The binder covers a patch of a Streptococcus ATPase where strands, loops and helices present aromatic and methionine side chains among charged ones. Nothing here was measured: both structures and outcomes come from computer prediction.

The target sequence is MEKYLEKLDGHYLLQLTYTISSGPDQLWQLLTSSKGLALWFPQLSRQEHELVFSMPGFKECLAIQQEIKNQLFSFDWFGAVISFAFREEKGKTLVTFTEKSPNHFPNLERDLAGWVNQNRRLESYFKTGKMPEIMDSLMDCQEWVRQEIQKNC

The 77-residue starting minibinder is MKRFREYLSKEEIYEILRVLKEKATAEESEYLEELFEDFIEANDGGEFSTQDLIKYFASAPFLVDPDDLAEALEVLD

Predicted complex (target, then binder):
């Protein structure tokens, strides 16, 4: 996985790039359906035109900004913008993930680290067939983000 | 749909943390402690928003069952 974090005027841009050893269909279903999300990100579910972050007594609707099957899926994330882009090459899929976060995003460092970790879990899942536990690499992701933010500040 | 209190005191925040730690592993407990201390530090000087606390959990992949957080918030009511 290639990782890039840059501070822009008013925003942070996180970009992750990795290849999975299959076409985009399975990853697409994992990201865009409630059944797929339950394996990877169980707090999220899918309605027709939005994702729903749910807890008992709390719901937040997250607008889907773009959806082009097997190519592009982007949505609102509490004021940030999440984007997954796919390019199929020789039976593999190049994944480009981005998060564009405002500077005042609550808990910015943990949020960026969480998205690095979620993408590491996806990459590992397509390599091994098992979804890694969240705590397996979360602290390493937090250390990387902290160091990158210090470089850009 | 059940509504949570809009604002929490620092003492109420620590009570939520205590309830969540009862079901957490040791590693998860340390993470939760750091998460809550960061939240308290970032919002020092006033009342603490319940929705902002929930967004802190959303900003880090949720390690504790969402039902447990909701139960902790309900204990305060």
């Amino acid at each position: 996985m290639e990782k890039y974090l840059e501070k822009l005027d008013g925003h942070y841009l996180l970009q992750l790039t990795y290849t999975i050893s299959s076409g985009p269909d399975q990853l697409w279903q994992l990201l865009t359906s409630s059944k797929g999300l339950a394996l990877w990100f169980p707090q999220l579910s899918r309605q027709e035109h939005e994702l729903v972050f749910s807890m008992p007594g709390f719901k937040e609707c997250l607008a889907i900004q773009q959806e082009i099957k097997n190519q592009l899926f982007s949505f609102d994330w509490f004021g940030a913008v999440i984007s997954f882009a796919f390019r199929e090459e020789k039976g593999k899929t190049l994944v480009t993930f981005t998060e564009k976060s405002p500077n005042h995003f609550p808990n910015l460092e943990r949020d960026l680290a969480g998205w690095v970790n979620q993408n590491r879990r996806l990459e590992s899942y397509f390599k091994t067939g098992k979804m890694p536990e969240i705590m397996d690499s979360l602290m390493d992701c937090q250390e990387w983000v902290r160091q990158e933010i210090q470089k850009n500040c | 749909m059940k509504r949570f209190r809009e604002y929490l005191s620092k003492e109420e925040i620590y009570e939520i943390l205590r309830v969540l730690k009862e079901k957490a592993t040791a590693e998860e407990s340390e993470y939760l402690e750091e998460l809550f201390e960061d939240f308290i530090e970032a919002n020092d000087g006033g009342e603490f928003s319940t929705q902002d606390l929930i967004k802190y959990f959303a900003s880090a992949p949720f390690l504790v069952d969402p039902d447990d957080l909701a139960e902790a918030l309900e204990v305060l009511d």

Each design is compared with the baseline, the best design so far. Changes are always to the binder, and the residues they touch belong to the target.

Gln51 in helix 3 rests on the target's Phe58, and loop residue Pro61 on Ile134. Does the Gln51→Trp, Pro61→Ser design hold the target more tightly? Seemingly not; its predicted grip stays similar. The tryptophan reaches Glu60 as well as Phe58, while the serine makes no lasting contact. Gain and loss may cancel, or both may be minor.

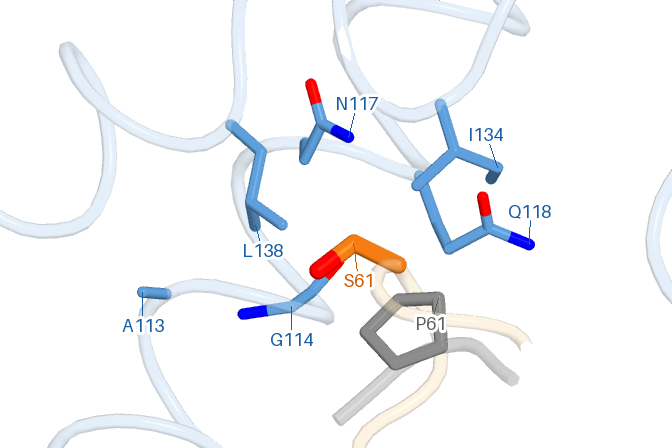
Pro61→Ser near the target's Gln118, Ile134 and Leu138, with the old side chain gray, the new one orange and target residues blue. These views use one predicted model apiece and draw its polar contacts as dashes; the discussion ignores those that don't recur across predictions.

Lys55 in helix 3 lies against the target's Phe78; in the following loop, Phe62 grazes Gln43 and Ile134, and Leu63 meets Met135. How would Lys55→Phe, Phe62→Pro and Leu63→Met change engagement? Predicted engagement is about unchanged. Phe55 adds Phe105 and Pro106, Pro62 meets Pro42 and Ile134, and Met63 adds Ile134. Extra nonpolar contact alone apparently isn't enough.

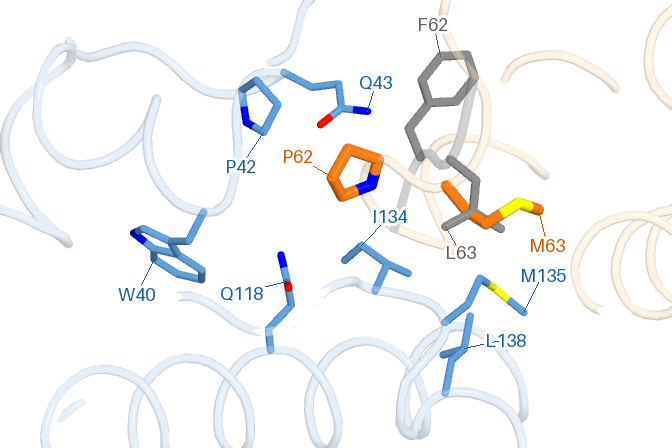
Phe62→Pro and Leu63→Met beside the target's Pro42, Ile134 and Met135.

Leu35 in helix 2 touches the target's Arg110; in helix 3, Ile54 touches Met55 and Phe58, and Tyr56 touches Asn107. Would I regret ordering Leu35→Tyr, Ile54→Phe and Tyr56→Lys? Probably; predicted binding gets worse. The binder has no reliable placement, so contacts cannot explain why, though the larger rings might crowd the interface.

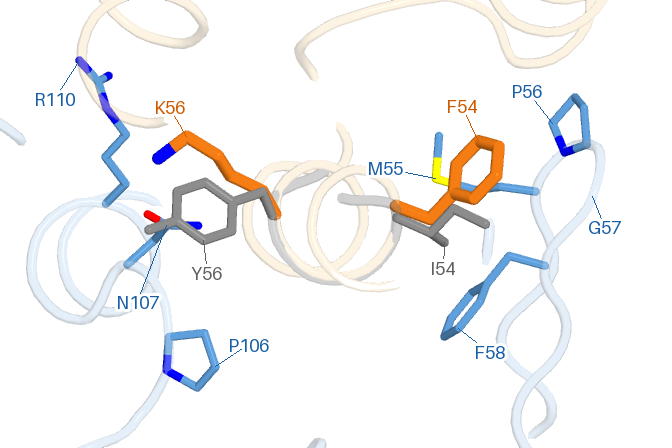
Ile54→Phe and Tyr56→Lys with the target's Met55, Phe58 and Asn107.

Again Lys55 meets the target's Phe78 and Phe62 skims Gln43 and Ile134, while Pro66 in helix 4 touches Met55. Are Lys55→Arg, Phe62→His and Pro66→Phe together enhancing, neutral or detrimental? Strongly enhancing for predicted affinity, and this becomes the baseline. Arg55 keeps Phe78 and forms a salt bridge with Glu60, His62 meets Trp40 and Pro42, and Phe66 covers Met55 and Pro56. Charge pairing and broader nonpolar cover plausibly help, but their shares are unknown.

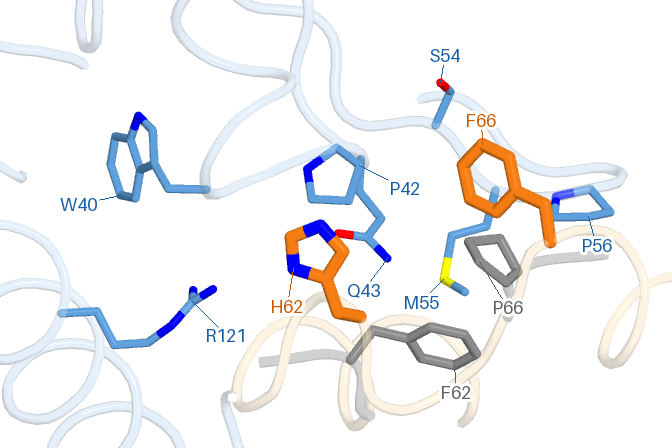
Phe62→His and Pro66→Phe near the target's Trp40, Pro42, Met55 and Pro56, with the old binder laid onto the new pose.

In helix 2, Tyr31 covers the target's Met135, Leu138, Met139 and Gln142, and Glu34 pairs with Arg110; Leu63 touches Met135. What is the net effect of Tyr31→Ser, Glu34→Asp and Leu63→Glu? A net loss in predicted binding. The binder shifts, and the shorter Ser31 and Asp34 only brush Met139 and Arg110, respectively. Glu63 bonds with Arg110 and Gln142, which seemingly cannot replace the lost aromatic cover and original salt bridge.

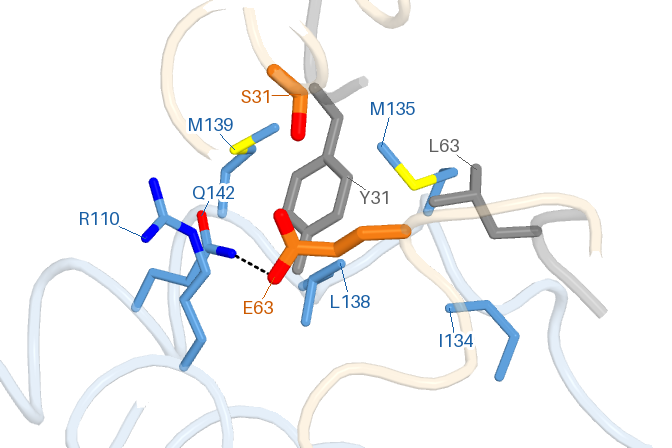
Tyr31→Ser and Leu63→Glu facing the target's Arg110, Met135, Met139 and Gln142.

Glu27 in helix 2 touches the target's Met135, Leu35 grazes Arg110, and Pro61 now sits against Phe41 and Gln118. Does the Glu27→Asn, Leu35→Trp, Pro61→Ser design hold on more tightly? Seemingly not; its predicted grip loosens greatly. The binder moves: Trp35 meets Arg110, but Asn27 loses contact and Ser61 only skims Ile134 and Leu138. Serine was tolerated earlier, so either the proline matters more in this baseline or the other changes are responsible.

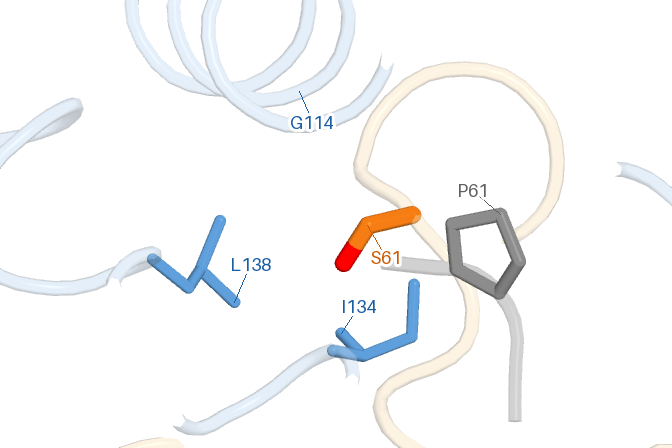
Pro61→Ser near the target's Gly114, Ile134 and Leu138, with the old binder laid onto the new pose.

Ala58 in helix 3 nestles against the target's Phe53 and Trp77, and Leu63 against Met135. How would Ala58→Pro and Leu63→Gln change engagement? They weaken predicted engagement sharply. Pro58 meets Arg110 instead, Gln63 touches Ile134 and Met135, and the binder's Arg55 leaves Phe78. Proline lacks a backbone hydrogen-bond donor and may distort the helix.

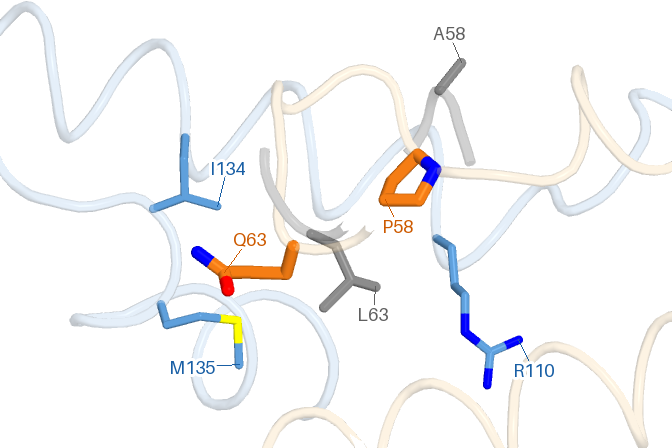
Ala58→Pro and Leu63→Gln with the target's Arg110, Ile134 and Met135, the old binder laid onto the new pose.

Ala42 in helix 2 has no steady partner, and Ser59 in helix 3 touches the target's Arg110. Would I regret ordering Ala42→Glu and Ser59→Arg? No, predicted binding improves, and both join the baseline. The binder shifts, and Glu42 hydrogen-bonds to the backbone of Asn107. Arg59 bonds to the backbone of Phe78 and Pro106 and lies along Phe105, Asn107 and Asp111. Arginine's long reach and hydrogen-bond donors probably suit these loops, though Glu42 may contribute.

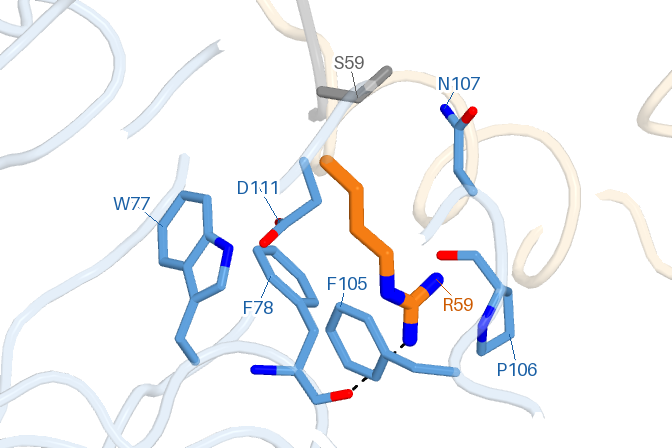
Ser59→Arg among the target's Phe78, Phe105, Pro106, Asn107 and Asp111, with the old binder laid onto the new pose.

Ile54 touches the target's Met55 and Phe58; in helix 4, Phe66 now covers Gln43, Phe53 and Met55, and Asp67 brushes Pro56. Are Ile54→Leu, Phe66→Leu and Asp67→Ser enhancing, neutral or detrimental? Strongly detrimental to predicted affinity. Leu54 keeps its partners, Ser67 has none, and Leu66 no longer reaches Phe53. Losing that aromatic pairing is a plausible cause.

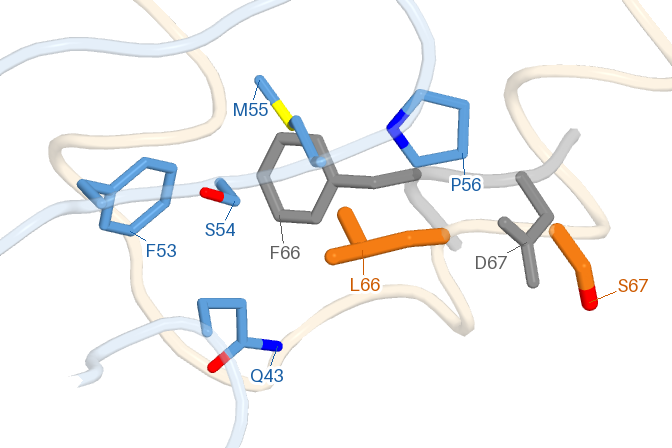
Phe66→Leu and Asp67→Ser by the target's Gln43, Phe53, Met55 and Pro56.

Asp38 in helix 2 forms a salt bridge with the target's Arg110, and Ala58 sits against Phe53 and Phe78. What is the net effect of Asp38→Trp and Ala58→Ile? A large net loss in predicted binding. No dependable arrangement emerges to explain it. Tryptophan cannot form the salt bridge, and isoleucine may be too bulky for alanine's place.

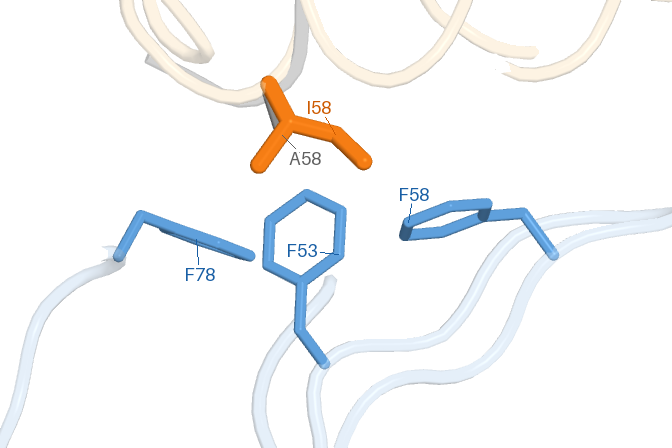
Ala58→Ile beside the target's Phe53, Phe58 and Phe78.

At the binder's N-terminus, Met1 grazes the target's Gly57 and Arg3 has no steady partner; Arg55 engages Glu60 and Phe78. Does the Met1→Gln, Arg3→Ser, Arg55→Asn design hold on more tightly? Seemingly not; its predicted grip is far looser. Gln1 and Ser3 make no lasting contact, and Asn55 merely brushes Phe58. Short, uncharged asparagine loses both of arginine's partners, the likeliest cause.

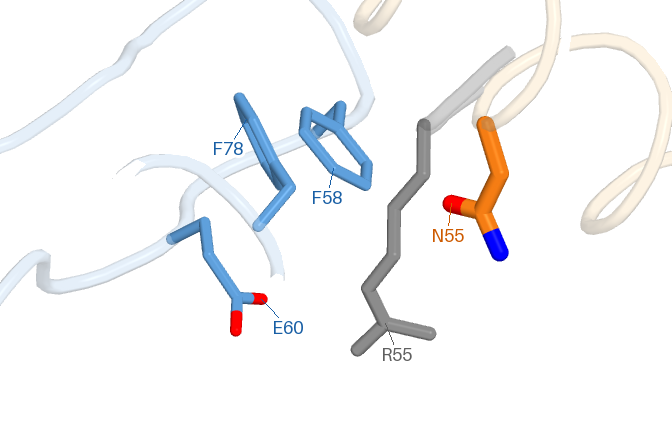
Arg55→Asn with the target's Phe58, Glu60 and Phe78.

Tyr56 lies against the target's Pro106 and Asn107, with a backbone hydrogen bond to the latter; Glu74 in helix 4 has no steady partner. How would Tyr56→Trp and Glu74→Gln change engagement? They leave predicted engagement much as it was. Trp56 keeps the same contacts and Gln74 gains none, so either ring seems to serve. The binder's Glu42 loses its hydrogen bond, which may therefore be dispensable.

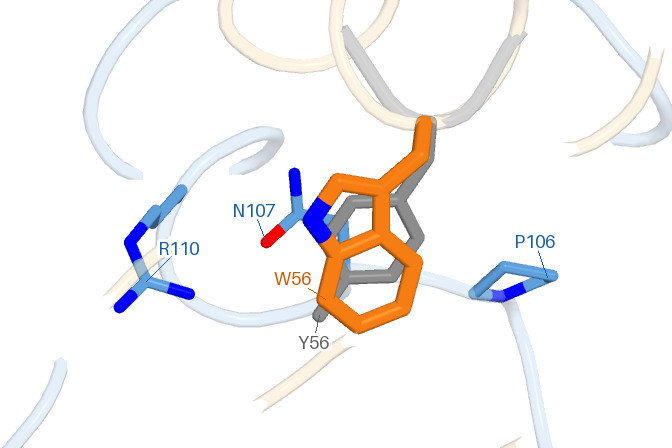
Tyr56→Trp next to the target's Pro106, Asn107 and Arg110.

Ile13 in helix 1 makes no lasting target contact, Gln51 touches the target's Phe58, and His62 now touches Ile134. Would I regret ordering Ile13→Leu, Gln51→Lys and His62→Phe? Not really; predicted binding is about unchanged. Leu13 stays uninvolved, Lys51 keeps Phe58, and Phe62 skims Gly114, Ile134 and Leu138. These positions appear tolerant, hinting that histidine mattered little in the earlier gain.

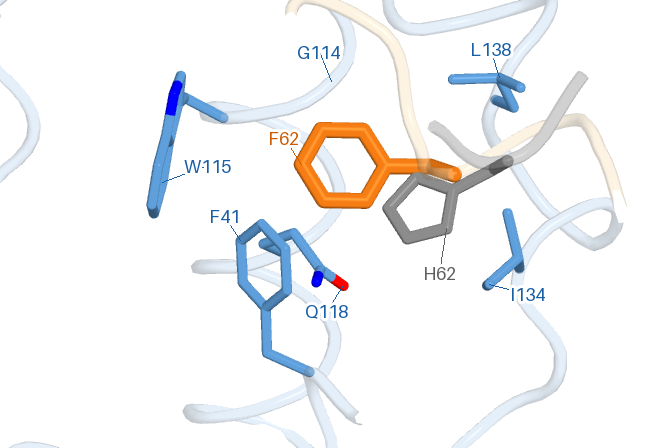
His62→Phe near the target's Gly114, Ile134 and Leu138.

Glu34 now only grazes the target's Arg110, while Arg59 bonds to the backbone of Phe78 and Pro106 and touches Phe105, Asn107 and Asp111. Are Glu34→Gln and Arg59→Ala enhancing, neutral or detrimental? Strongly detrimental to predicted affinity. Gln34 brushes Arg110 and Met139, and Ala59 retains just faint contact with Asn107 and Asp111. Losing arginine's hydrogen bonds and packing probably explains most of the drop.

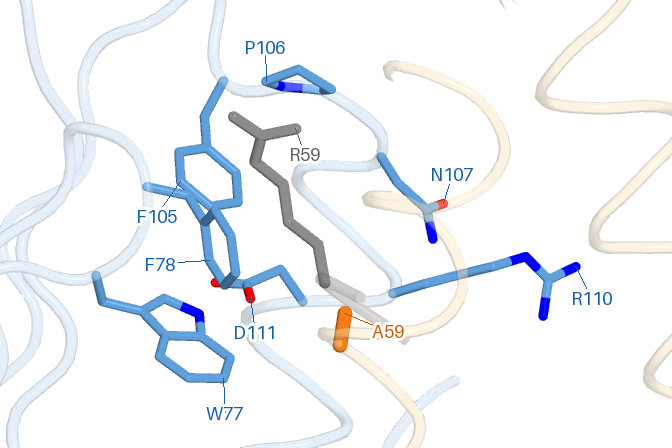
Arg59→Ala amid the target's Phe78, Phe105, Pro106, Asn107 and Asp111.

Arg3 has no steady partner, neighboring Phe4 touches the target's Met55 and Gly57, and Arg55 engages Glu60 and Phe78. What is the net effect of Arg3→Gln, Phe4→Leu and Arg55→Lys? A large net loss in predicted binding. Gln3 stays free, and Leu4 keeps only Gly57. Lys55 touches Phe58 and Phe78 but makes no salt bridge, so positive charge alone may not suffice; the smaller Leu4 could also cost.

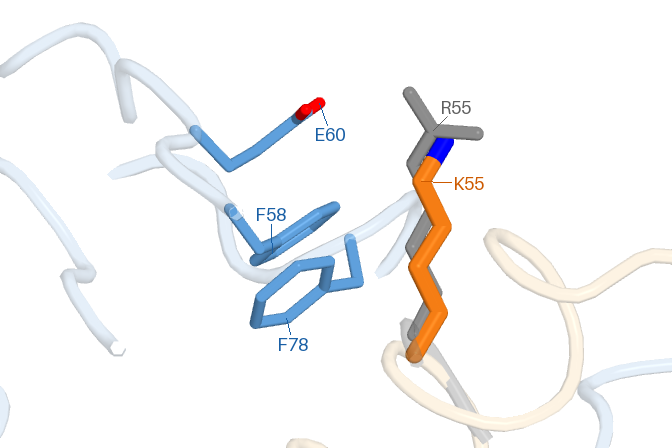
Arg55→Lys facing the target's Phe58, Glu60 and Phe78.

Arg55 has those same partners, and Leu63 now lightly brushes the target's Arg110, Leu138, Met139 and Gln142. Does the Arg55→Tyr, Leu63→Met design hold on more tightly? Seemingly not; its predicted grip loosens. Met63 settles against Met135 and Leu138, while Tyr55 touches Phe58 and Phe78 and hydrogen-bonds to Glu60. That neutral bond may be a poor substitute for a salt bridge.

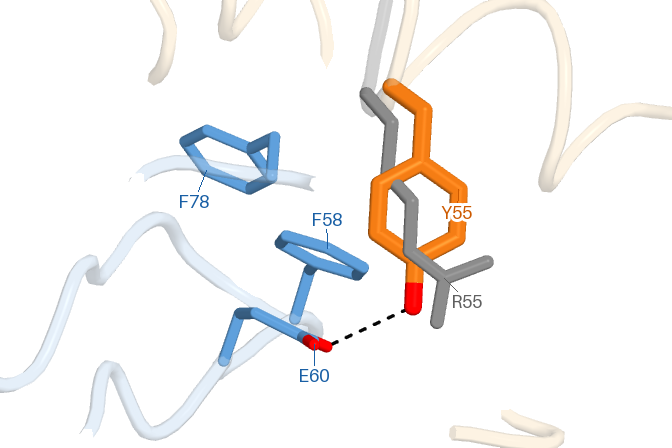
Arg55→Tyr beside the target's Phe58, Glu60 and Phe78.

Pro61 rests on the target's Phe41, and Arg55 engages Glu60 and Phe78. How would Arg55→Trp and Pro61→Ile change engagement? They weaken predicted engagement. Trp55 lies against Phe58, Glu60 and Phe78, and Ile61 extends to Trp77, Gly114, Trp115 and Gln118. The wider contact apparently cannot offset losing the salt bridge, or perhaps proline's rigidity.

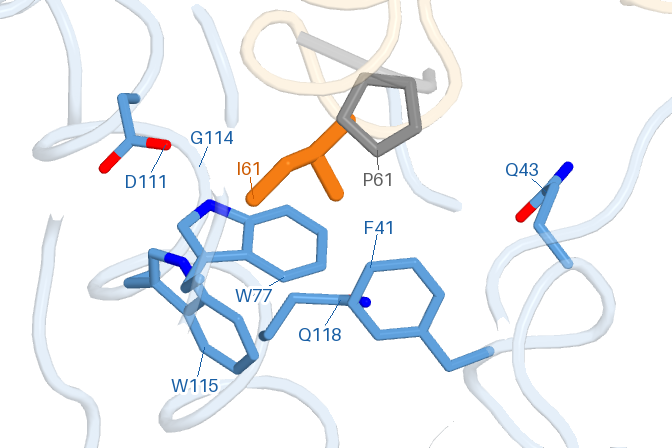
Pro61→Ile among the target's Phe41, Trp77, Trp115 and Gln118.

Phe4 touches the target's Met55 and Gly57, Ile54 touches Met55 and Phe58, and Phe66 covers Gln43, Phe53 and Met55. Would I regret ordering Phe4→Trp, Ile54→Arg and Phe66→Leu? Probably; predicted binding gets much worse. Trp4 loses contact, Arg54 touches Phe58 and bonds to the backbone of Gly57, and Leu66 keeps only Gln43. All of them abandon the target's Met55, suggesting that it needs nonpolar cover.

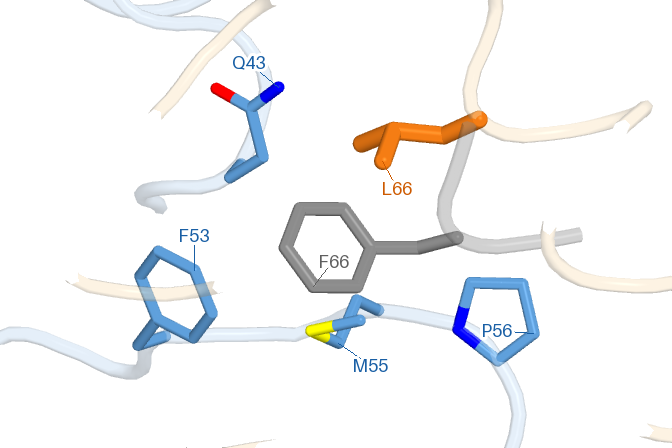
Phe66→Leu near the target's Gln43, Phe53, Met55 and Pro56.

The best design overall carries Ala42→Glu, Lys55→Arg, Ser59→Arg, Phe62→His and Pro66→Phe. It has a confidently modelled interface and is predicted to bind far better than the start. Its sequence is MKRFREYLSKEEIYEILRVLKEKATAEESEYLEELFEDFIEENDGGEFSTQDLIRYFARAPHLVDFDDLAEALEVLD

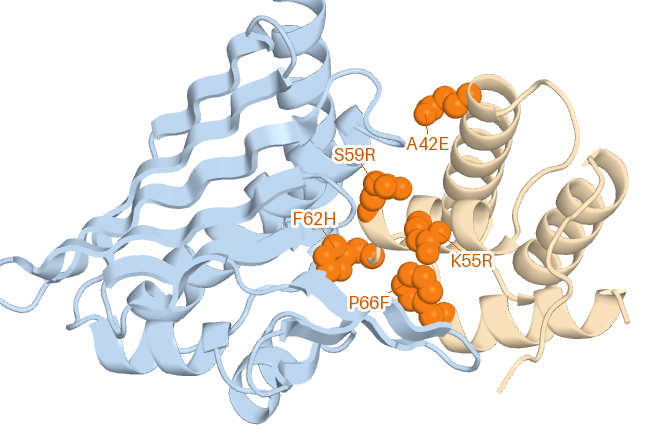
The final complex, with the target pale blue, the binder pale orange and side chains that differ from the start as orange spheres.

Because changes always came in groups, each position's role is an inference. The predictions favor arginine at binder position 55, bridging to the target's Glu60 beside Phe78, and at 59, bonding to the backbone of the target's loops. They favor nonpolar cover of the target's Met55 by Phe4, Ile54 and Phe66, with the last also reaching Phe53. They also favor a small Ala58, an aromatic residue at 56, Tyr31 over the target's helical methionines, and an acidic Asp38 facing its Arg110. Binder positions 51 and 62 look permissive. The changes to avoid, by these predictions, are replacing either arginine, shrinking Phe66, and putting proline or bulk at 58, even where the replacement adds contacts.